The target was the type III-B CRISPR module-associated protein Cmr5 from Bacteroidota.

Target sequence: MKSIAQARAKFAWECASKYNSLETDSEEDKKRKKKAKDEYSAIVDKVPTYIKTNGLLNTLAFLYSKKGSGKNGEVLKNIREWLTHSEYGLLSLNPNTDEQLMTHLTTSATAKDLIQCTTEVLALFNWLRRFAKSE

Starting minibinder: QDEFLQKILTRIRKLKEKLKNSNSEEGKELLRAFFGSDDDSVSDYSSDLSEDYDDDDDKEFIQFLQEAEEKYKKEQ

The two are predicted to dock like this:
């Protein structure tokens, strides 16, 4: 049986590694992927601090407001997909959209739900920060 | 889009206000859990002096929150 801890690390790896270059990539592709990974890492590095200083809800709203810029939209999507993960998700959203995520968390979620989601997102970002580092 | 986001931000501010007005230890814990906490035991003037040339990585986030707070207060 896989544990949620193993699944969390695997999910984080899959999210961040999509920006990794391959040795067989052209130099142009390597440069493009490095820029994308730098952008992703910049946001991922800050999200735990945003959550700890101003909470999950404010952080989600900010990422949503910036969906067209950098990798903010992708990071928001990563959070939503982990929280709605088919096996380990804390939430079931219908439809499964960023808007429904925020609507649910601001209308229907209990205090316990919000605490659980916050804890789980912080745990996800412990891995995500590591895997998103540009090196 | 903008209307949706403003609805969400209003709900967030109302929740925070409700918890602040509770004046209970449970309310304080929920504030910390939902909105984070500032460490009030640290001297704020030295923390508040984020020099004009400080790391701006959080500037957009802080500005976003300040604008949301201003708009919420206008609608009171």
């Amino acid at each position: 049986m896989k544990s949620i801890a193993q699944a969390r690390a695997k999910f984080a790896w899959e999210c961040a590694s999509k920006y990794n270059s391959l040795e067989t990539d052209s130099e142009e592709d390597k440069k493009r992927k490095k820029k994308a990974k730098d952008e992703y890492s910049a946001i991922v590095d800050k999200v735990p601090t945003y959550i700890k200083t101003n909470g999950l809800l404010n952080t989600l709203a900010f990422l949503y407001s910036k969906k067209g810029s950098g990798k903010n939209g992708e990071v928001l999507k990563n959070i939503r997909e982990w929280l709605t993960h088919s096996e380990y998700g804390l939430l079931s959203l219908n439809p499964n959209t960023d808007e429904q995520l925020m609507t649910h968390l601001t209308t229907s979620a209990t205090a316990k739900d919000l605490i659980q989601c916050t804890t789980e997102v912080l745990a996800l970002f412990n891995w995500l920060r590591r895997f998103a580092k540009s090196e | 889009q903008d209307e949706f986001l403003q609805k969400i931000l209003t709900r967030i501010r109302k929740l925070k206000e409700k918890l602040k007005n509770s004046n209970s230890e449970e309310g304080k814990e929920l504030l910390r859990a939902f909105f984070g906490s500032d460490d009030d035991s640290v001297s704020d003037y030295s923390s508040d002096l984020s020099e004009d040339y400080d790391d701006d990585d959080d500037k957009e986030f802080i500005q976003f929150l300040q604008e949301a707070e201003e708009k919420y207060k206008k609608e009171q």

Nothing here was measured in the lab: the structures and the effects on binding are all computed predictions.

Round 1 tried Leu30Ile/Phe34Trp/Phe61Arg, and the predicted grip on the target was far looser than that of the starting design, which stayed the baseline. Ile30 kept leucine's contacts, while Trp34 left the target's Ala111 and Ile115 and hydrogen bonded to its backbone at Gly55 and Leu114. Arg61 still lay against the target's Tyr50 and Phe62. Putting a charge where a phenyl ring had been may have been costly, though the effects could not be separated.

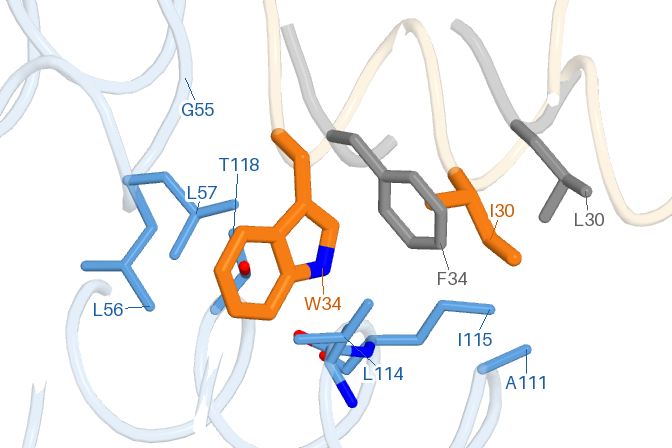
Phe34Trp and Leu30Ile, with old side chains in gray, new ones in orange, and target residues including Gly55, Ala111, Leu114 and Ile115 in blue. In every panel, a dashed line is a polar contact in that particular model; the description keeps to bonds found in a majority of the models.

With Phe4Met/Phe61Met/Phe64Trp in round 2, modelled binding weakened sharply. Met4, in the binder's first helix, lost the target's Met102. In the third helix, Met61 additionally reached the target's Asn58 and Thr59, and Trp64 hydrogen bonded to its Ser65. However, binder residues Leu5, Ile8 and Ile12 all lost some packing, so a less well seated first helix may have outweighed those gains.

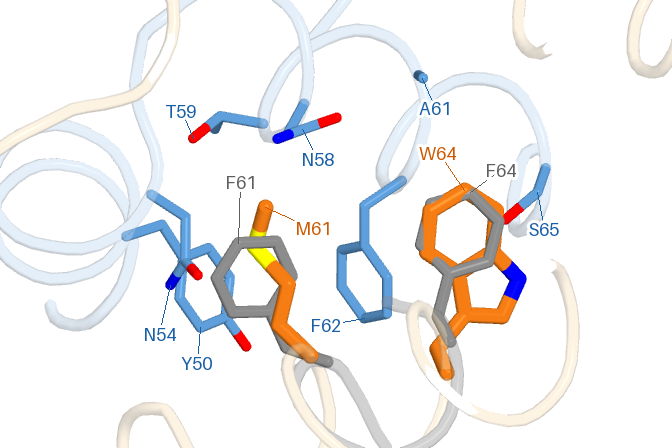
Phe61Met and Phe64Trp with the target's Tyr50, Asn58, Phe62 and Ser65.

Applied in round 3, Leu15Ile/Ser37Glu was predicted to be about neutral for binding. Leu15 had only grazed the target's Leu57 and Leu114, whereas Ile15 settled against its Thr106. In a binder loop, Glu37 gave up serine's faint contact with the target's Lys52 and Thr53. Neither replacement was kept.

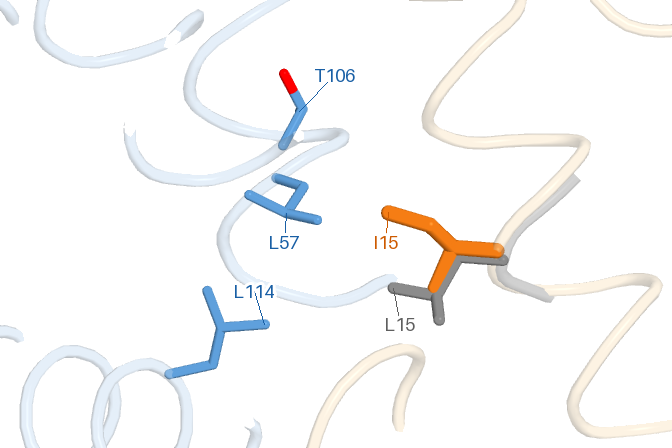
Leu15Ile with the target's Leu57, Thr106 and Leu114.

In simulations of the complex, round 4's Leu9Phe/Glu60Asp variant bound much less favorably than the baseline. Phe9 made firmer contact with the target's Ala61, but Asp60 lost glutamate's salt bridge to the target's Lys66 and hardly reached its Phe62. Aspartate has the same charge on a shorter side chain, so reach may have been the problem. The binder's Ile12 and Phe34 lost packing too.

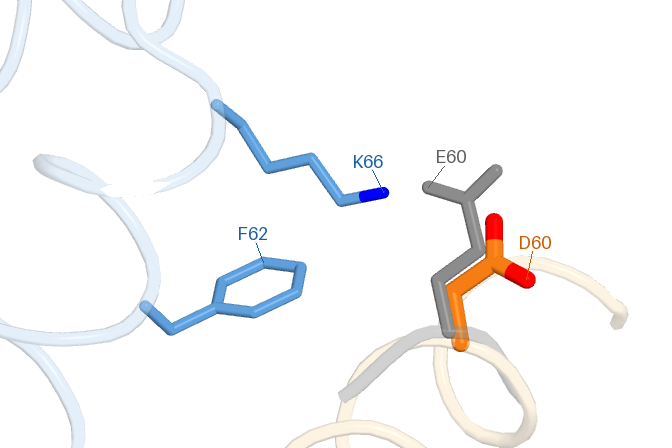
Glu60Asp with the target's Phe62 and Lys66.

Round 5 brought Ile8Lys/Leu15Met/Phe34Trp and, per the model, binding moved downward. Lys8 traded the target's Thr106 for a hydrogen bond with its Thr103, Met15 lay against its Leu57 and Thr106, and Trp34 again lost its Ile115. The new contacts perhaps failed to pay for a charge beside the target's hydrophobic Met102, or for the bulkier ring.

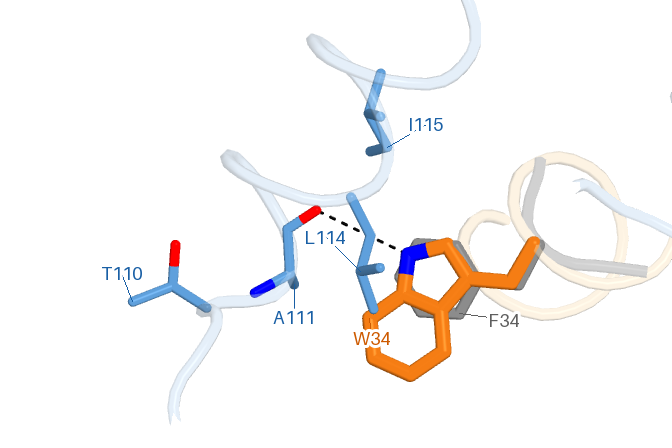
Phe34Trp with the target's Thr110, Ala111, Leu114 and Ile115.

The Leu5Ile/Leu30Asp/Phe35Leu variant of round 6 had a much looser computed grip than the baseline. Ile5 no longer met the target's Ala61, Asp30 lost its Ile115, and Leu35 remained only marginally in contact. A carboxylate is expensive to strip of water, which made Asp30, facing the target's nonpolar Ala111, one plausible cause.

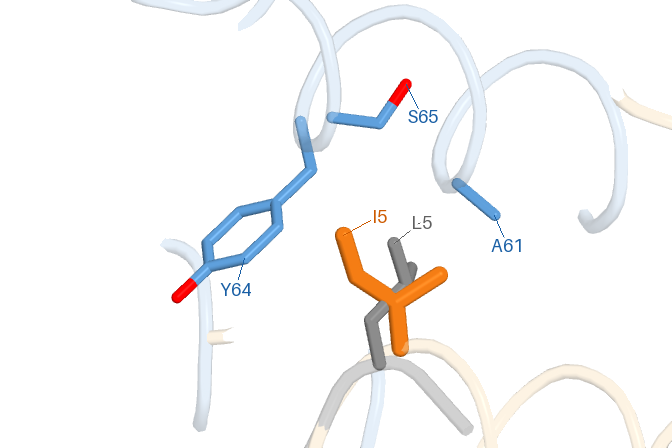
Leu5Ile with the target's Ala61, Tyr64 and Ser65.

With Arg13Lys/Asp58Glu in round 7, predicted binding weakened. Lys13 did not reproduce arginine's hydrogen bond to the target's Asn58, and Glu58 only brushed the target's Tyr50, where aspartate had rested. Both charges were conserved, which suggested that side-chain length and shape mattered here.

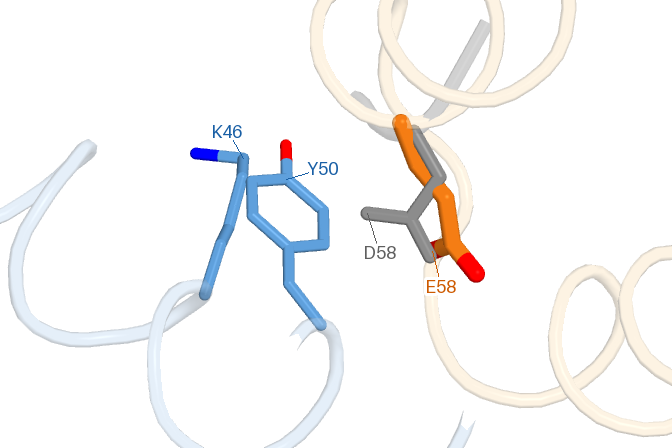
Asp58Glu with the target's Lys46 and Tyr50.

Round 8's Arg11Lys/Leu15Lys/Phe35Leu was predicted to be detrimental to binding. Lys11 retained the target's Thr106 and Thr107, Lys15 also reached Thr106, and Leu35 formed a backbone hydrogen bond with the target's Gly55. Meanwhile the binder's Phe34 slid from the target's Ala111 and Ile115 toward its Leu57. That shift, or the new charge at binder position 15, could have been responsible.

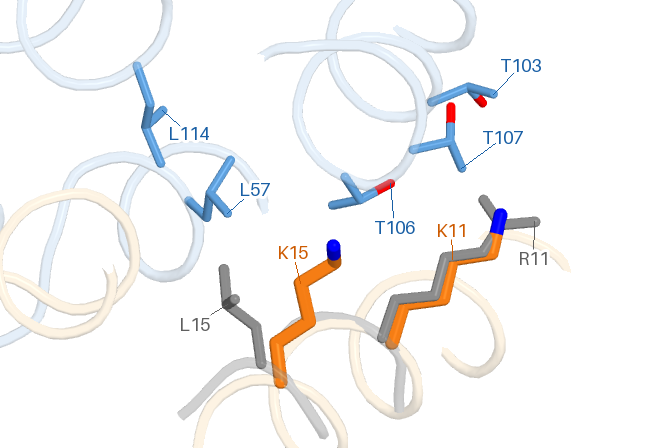
Arg11Lys and Leu15Lys with the target's Leu57, Thr106 and Thr107.

In round 9, Asp58Ser/Phe64Ile bound far less favorably than the baseline in the simulated complex. Ser58 hydrogen bonded to the target's Tyr50, and the preceding binder loop gained contacts. But where Phe64 had spanned the target's Ala61, Phe62 and Ser65, isoleucine reached only Phe62. Losing the broad ring probably cost more than the new contacts returned.

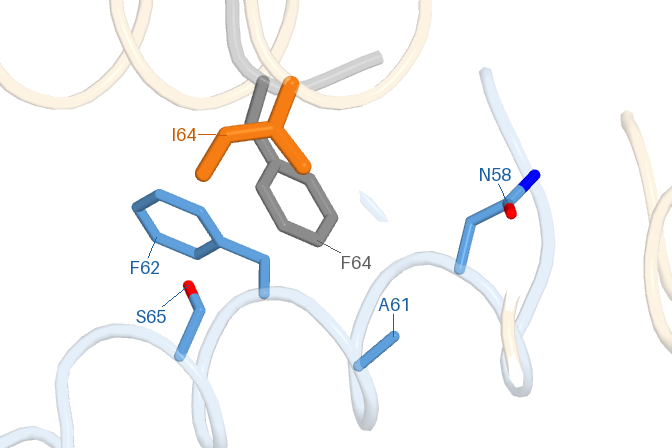
Phe64Ile with the target's Asn58, Ala61, Phe62 and Ser65.

After Phe4Trp/Phe34Val/Phe35Thr in round 10, the model put binding below the baseline, still the starting design. Trp4 kept phenylalanine's partners, and Thr35 stayed peripheral. Val34 met the target's Leu57 in place of its Ala111, Leu114 and Ile115, so valine may have been too small to cover that hydrophobic patch.

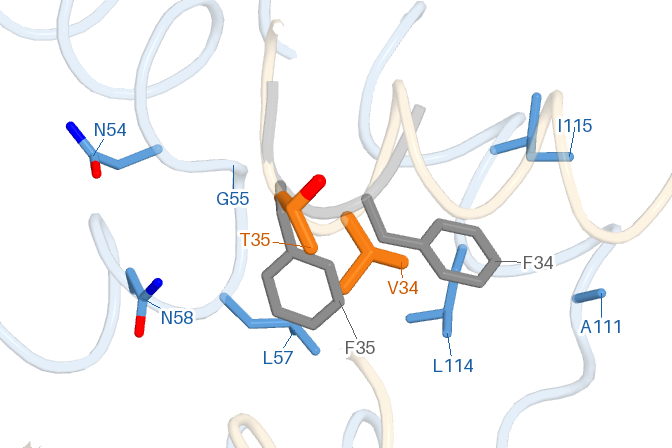
Phe34Val and Phe35Thr with the target's Gly55, Leu57, Ala111, Leu114 and Ile115.

Round 11 tried Leu15Ile/Asp38Asn, and the predicted grip was tighter than before. Ile15 again reached the target's Thr106. Asp38 had made no lasting contact, but Asn38 rested against the target's Thr53 with a hydrogen bond between their backbones, and the binder's Ser37 paired similarly with the target's Lys52. The binder's Ile8 and Ile12 lost some packing. Since Leu15Ile had been part of a neutral pair earlier, the anchored loop seemed the likelier source of the gain, though it was not isolated. This variant became the baseline.

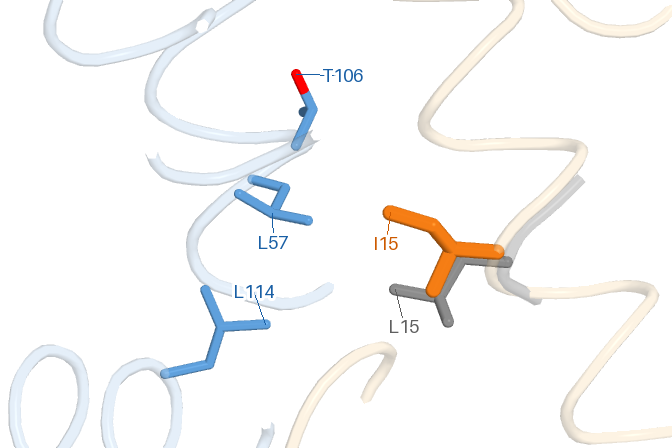
Leu15Ile beside target residues Leu57, Thr106 and Leu114.

With Leu5Pro/Phe35Leu in round 12, computed binding weakened greatly. Pro5 lost the target's Ala61, the binder's Arg13 lost its hydrogen bond to the target's Asn58, and Leu35 only skimmed the surface. Proline lacks a backbone NH and constrains the chain, so it may also have disturbed the first helix.

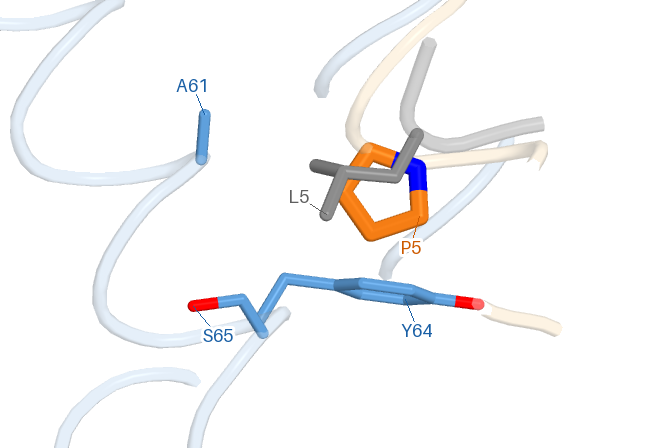
Leu5Pro with the target's Ala61, Tyr64 and Ser65.

Applied in round 13, Ser22Gln/Phe34Ile/Asp57Gly was predicted to benefit binding. Binder position 22 stayed off the interface, and Ile34 kept the target's Ala111 and Leu114 while releasing its Ile115. Asp57 had leaned on the target's Lys46; Gly57 instead hydrogen bonded through its backbone to the target's Tyr50, and the binder's Asp54 took over at Lys46. Glycine's flexibility may have allowed this rearrangement, but no single replacement could be credited. All three entered the baseline.

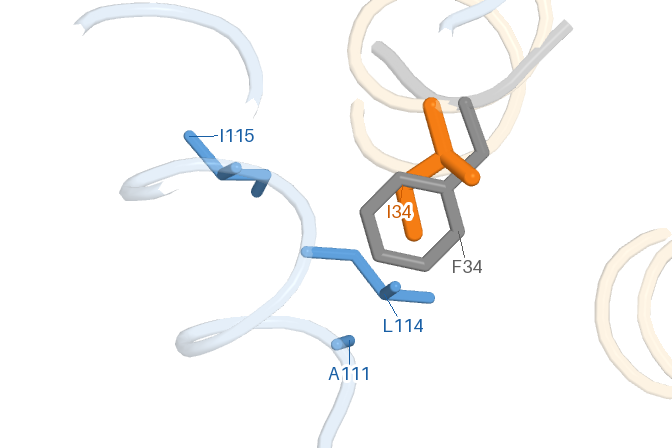
Phe34Ile with the target's Ala111, Leu114 and Ile115.

In simulations, round 14's Arg13Asn/Leu30Ile/Phe61Ile bound about as favorably as the baseline and was not kept. Binder position 13 was already disengaged, and Ile30 only grazed the target's Ala111. Ile61 held the target's Tyr50 and Phe62 while losing its Asn54, Asn58 and Thr59. Nonpolar contact with those rings may therefore have been the essential part of Phe61's role.

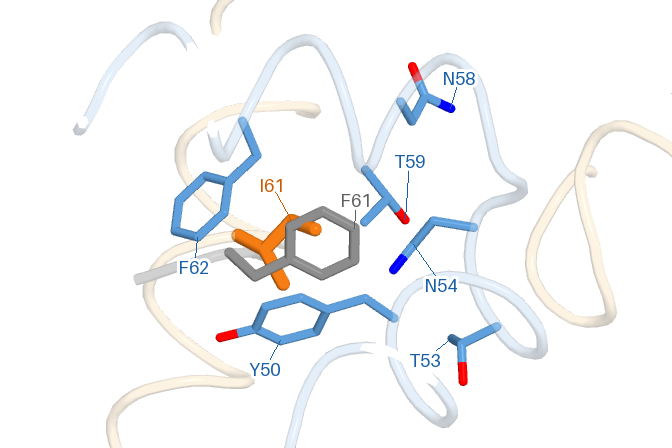
Phe61Ile with the target's Tyr50, Asn54, Asn58, Thr59 and Phe62.

Round 15 introduced Gln1Tyr/Ile15Glu/Ser37Pro, and modelled binding moved downward. Tyr1 found no stable partner, and Glu15 lost isoleucine's contact with the target's Thr106. Pro37 touched the target's Thr53 but lost the backbone hydrogen bond to its Lys52, consistent with proline having no amide hydrogen to donate. Either loss could have contributed.

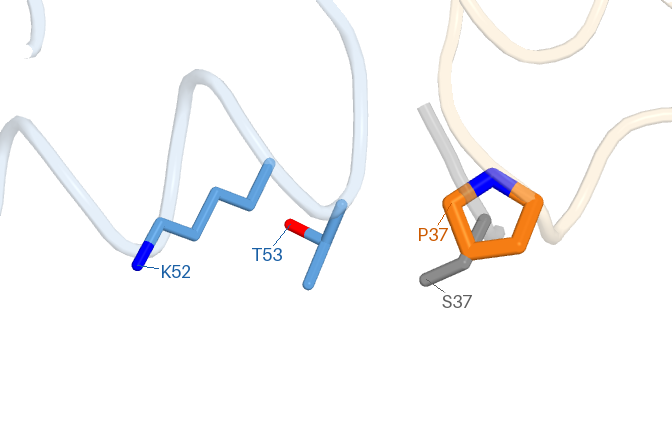
Ser37Pro with the target's Lys52 and Thr53.

The Leu30Tyr/Phe35Leu variant in round 16 had a far looser predicted grip than the baseline. Tyr30 kept the target's Ala111 and added its Ile115, while Leu35 brushed the same residues as phenylalanine. The binder's Asp54 left the target's Lys46, but that had also happened in the neutral round 14. The contacts did not explain so large a drop.

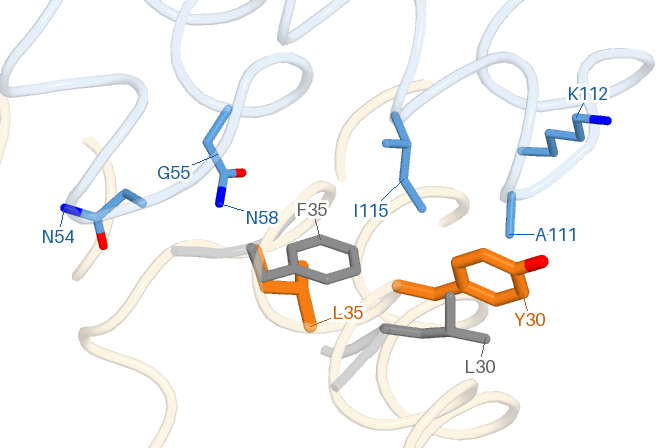
Phe35Leu and Leu30Tyr with the target's Asn54, Gly55, Ala111 and Ile115.

With Ile8Tyr/Phe61Asn in round 17, predicted binding fell steeply. Tyr8 made broader contact than isoleucine, including a hydrogen bond to the backbone of the target's Leu57. But Asn61 retained none of phenylalanine's contacts, the binder shifted position, and its Gly57 and Glu60 lost the target's Tyr50 and Phe62, respectively. A small polar amide probably suited that aromatic surface poorly, although the larger Tyr8 could also have driven the move.

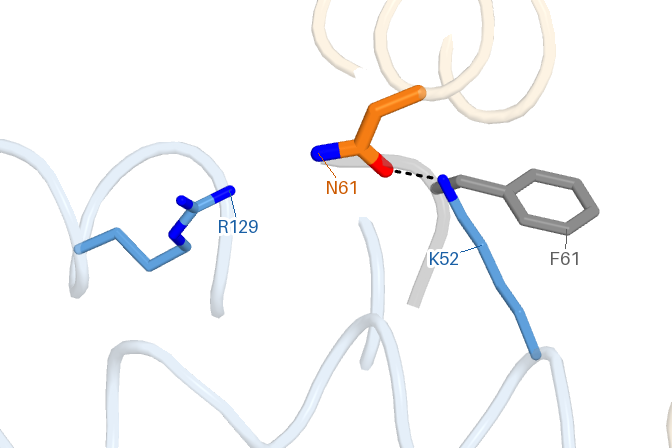
Phe61Asn, with the old binder overlaid on the new pose, and the target's Lys52 and Arg129.

Round 18's Ile12Gln/Tyr53Trp/Glu60Asn was predicted to be highly detrimental. Gln12 stayed on the target's Leu57 and added a hydrogen bond to its backbone. In the loop, Trp53 exchanged the target's Thr49 for its Lys46, Val47 and Tyr50, while Asn60 lost the target's Phe62. The binding pose changed, and the binder's Gly57 and Phe61 both came off Tyr50, possibly displaced by the tryptophan.

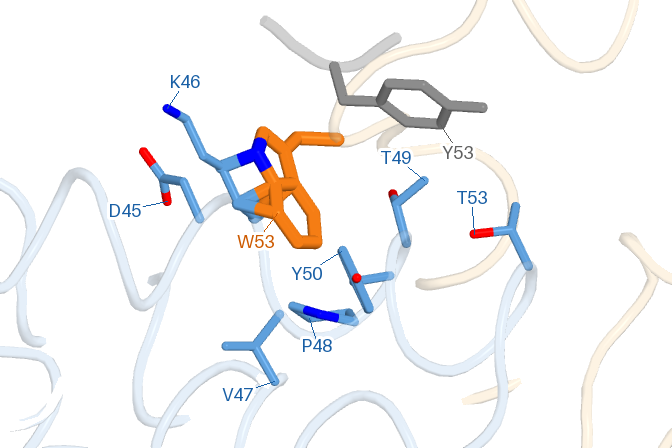
Tyr53Trp with the target's Lys46, Val47, Thr49 and Tyr50.

After Tyr45Glu/Leu49Phe in round 19, binding moved neither clearly up nor down in the model. Neither loop position engaged the target consistently before or after, which probably explained the tolerance, even though the binder's Asp54 again left the target's Lys46. The baseline stayed unchanged.

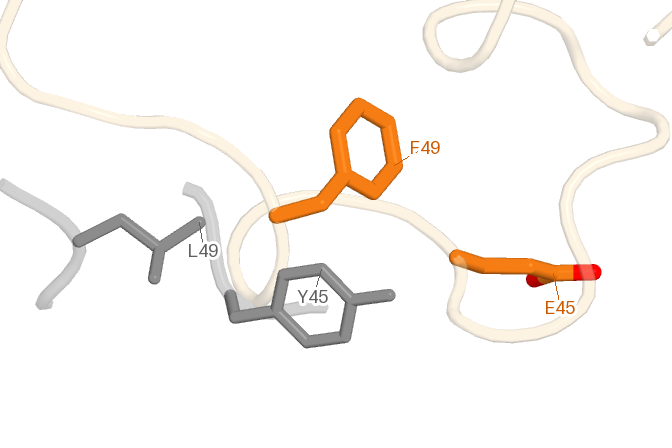
Tyr45Glu and Leu49Phe, with the old binder overlaid on the new pose and no target residue near enough to draw.

The best design overall came from round 13 and carried Leu15Ile/Ser22Gln/Phe34Ile/Asp38Asn/Asp57Gly. It was predicted to bind better than the start, with a confidently modelled interface.

Final sequence: QDEFLQKILTRIRKIKEKLKNQNSEEGKELLRAIFGSNDDSVSDYSSDLSEDYDDDGDKEFIQFLQEAEEKYKKEQ

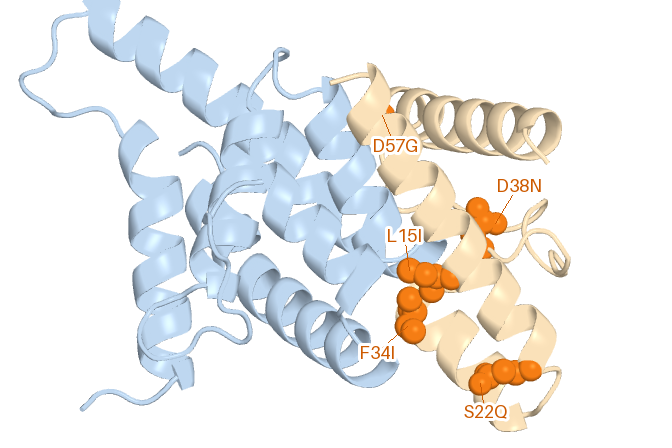
The whole final complex, with the target in pale blue, the binder in pale orange, and side chains that differ from the start as orange spheres.

For this target, the predictions favored a largely hydrophobic face spread over three helices. On the first, that meant Phe4 against the target's Tyr64 and Met102, Leu5 against its Ala61, and isoleucines at 8, 12 and 15 against its Met102, Leu57 and Thr106, with Arg11 alongside. On the second, medium-sized aliphatic residues, Leu30 and Ile34, suited the target's patch around Ala111 and Leu114. On the third, the predictions favored Phe64, the reach of Glu60, and phenylalanine or isoleucine at 61, all meeting the target's Phe62.

Around that face, the favored design made backbone hydrogen bonds from Ser37 and Asn38 to the target's Lys52 and Thr53, and from Gly57 to its Tyr50, plus a salt bridge from Asp54 to its Lys46.

Because replacements always came in groups, what to avoid remained an inference. The predictions went against variants with charges at binder positions 8, 15, 30 or 61, proline at 5 or 37, tyrosine at 30, tryptophan or valine at 34, shorter side chains at 60, or methionine or asparagine at 61. They also went against every variant that replaced the binder's Phe4, Phe64 or even the lightly contacting Phe35. Extra hydrogen bonds were generally not favored when established hydrophobic packing was lost along the way.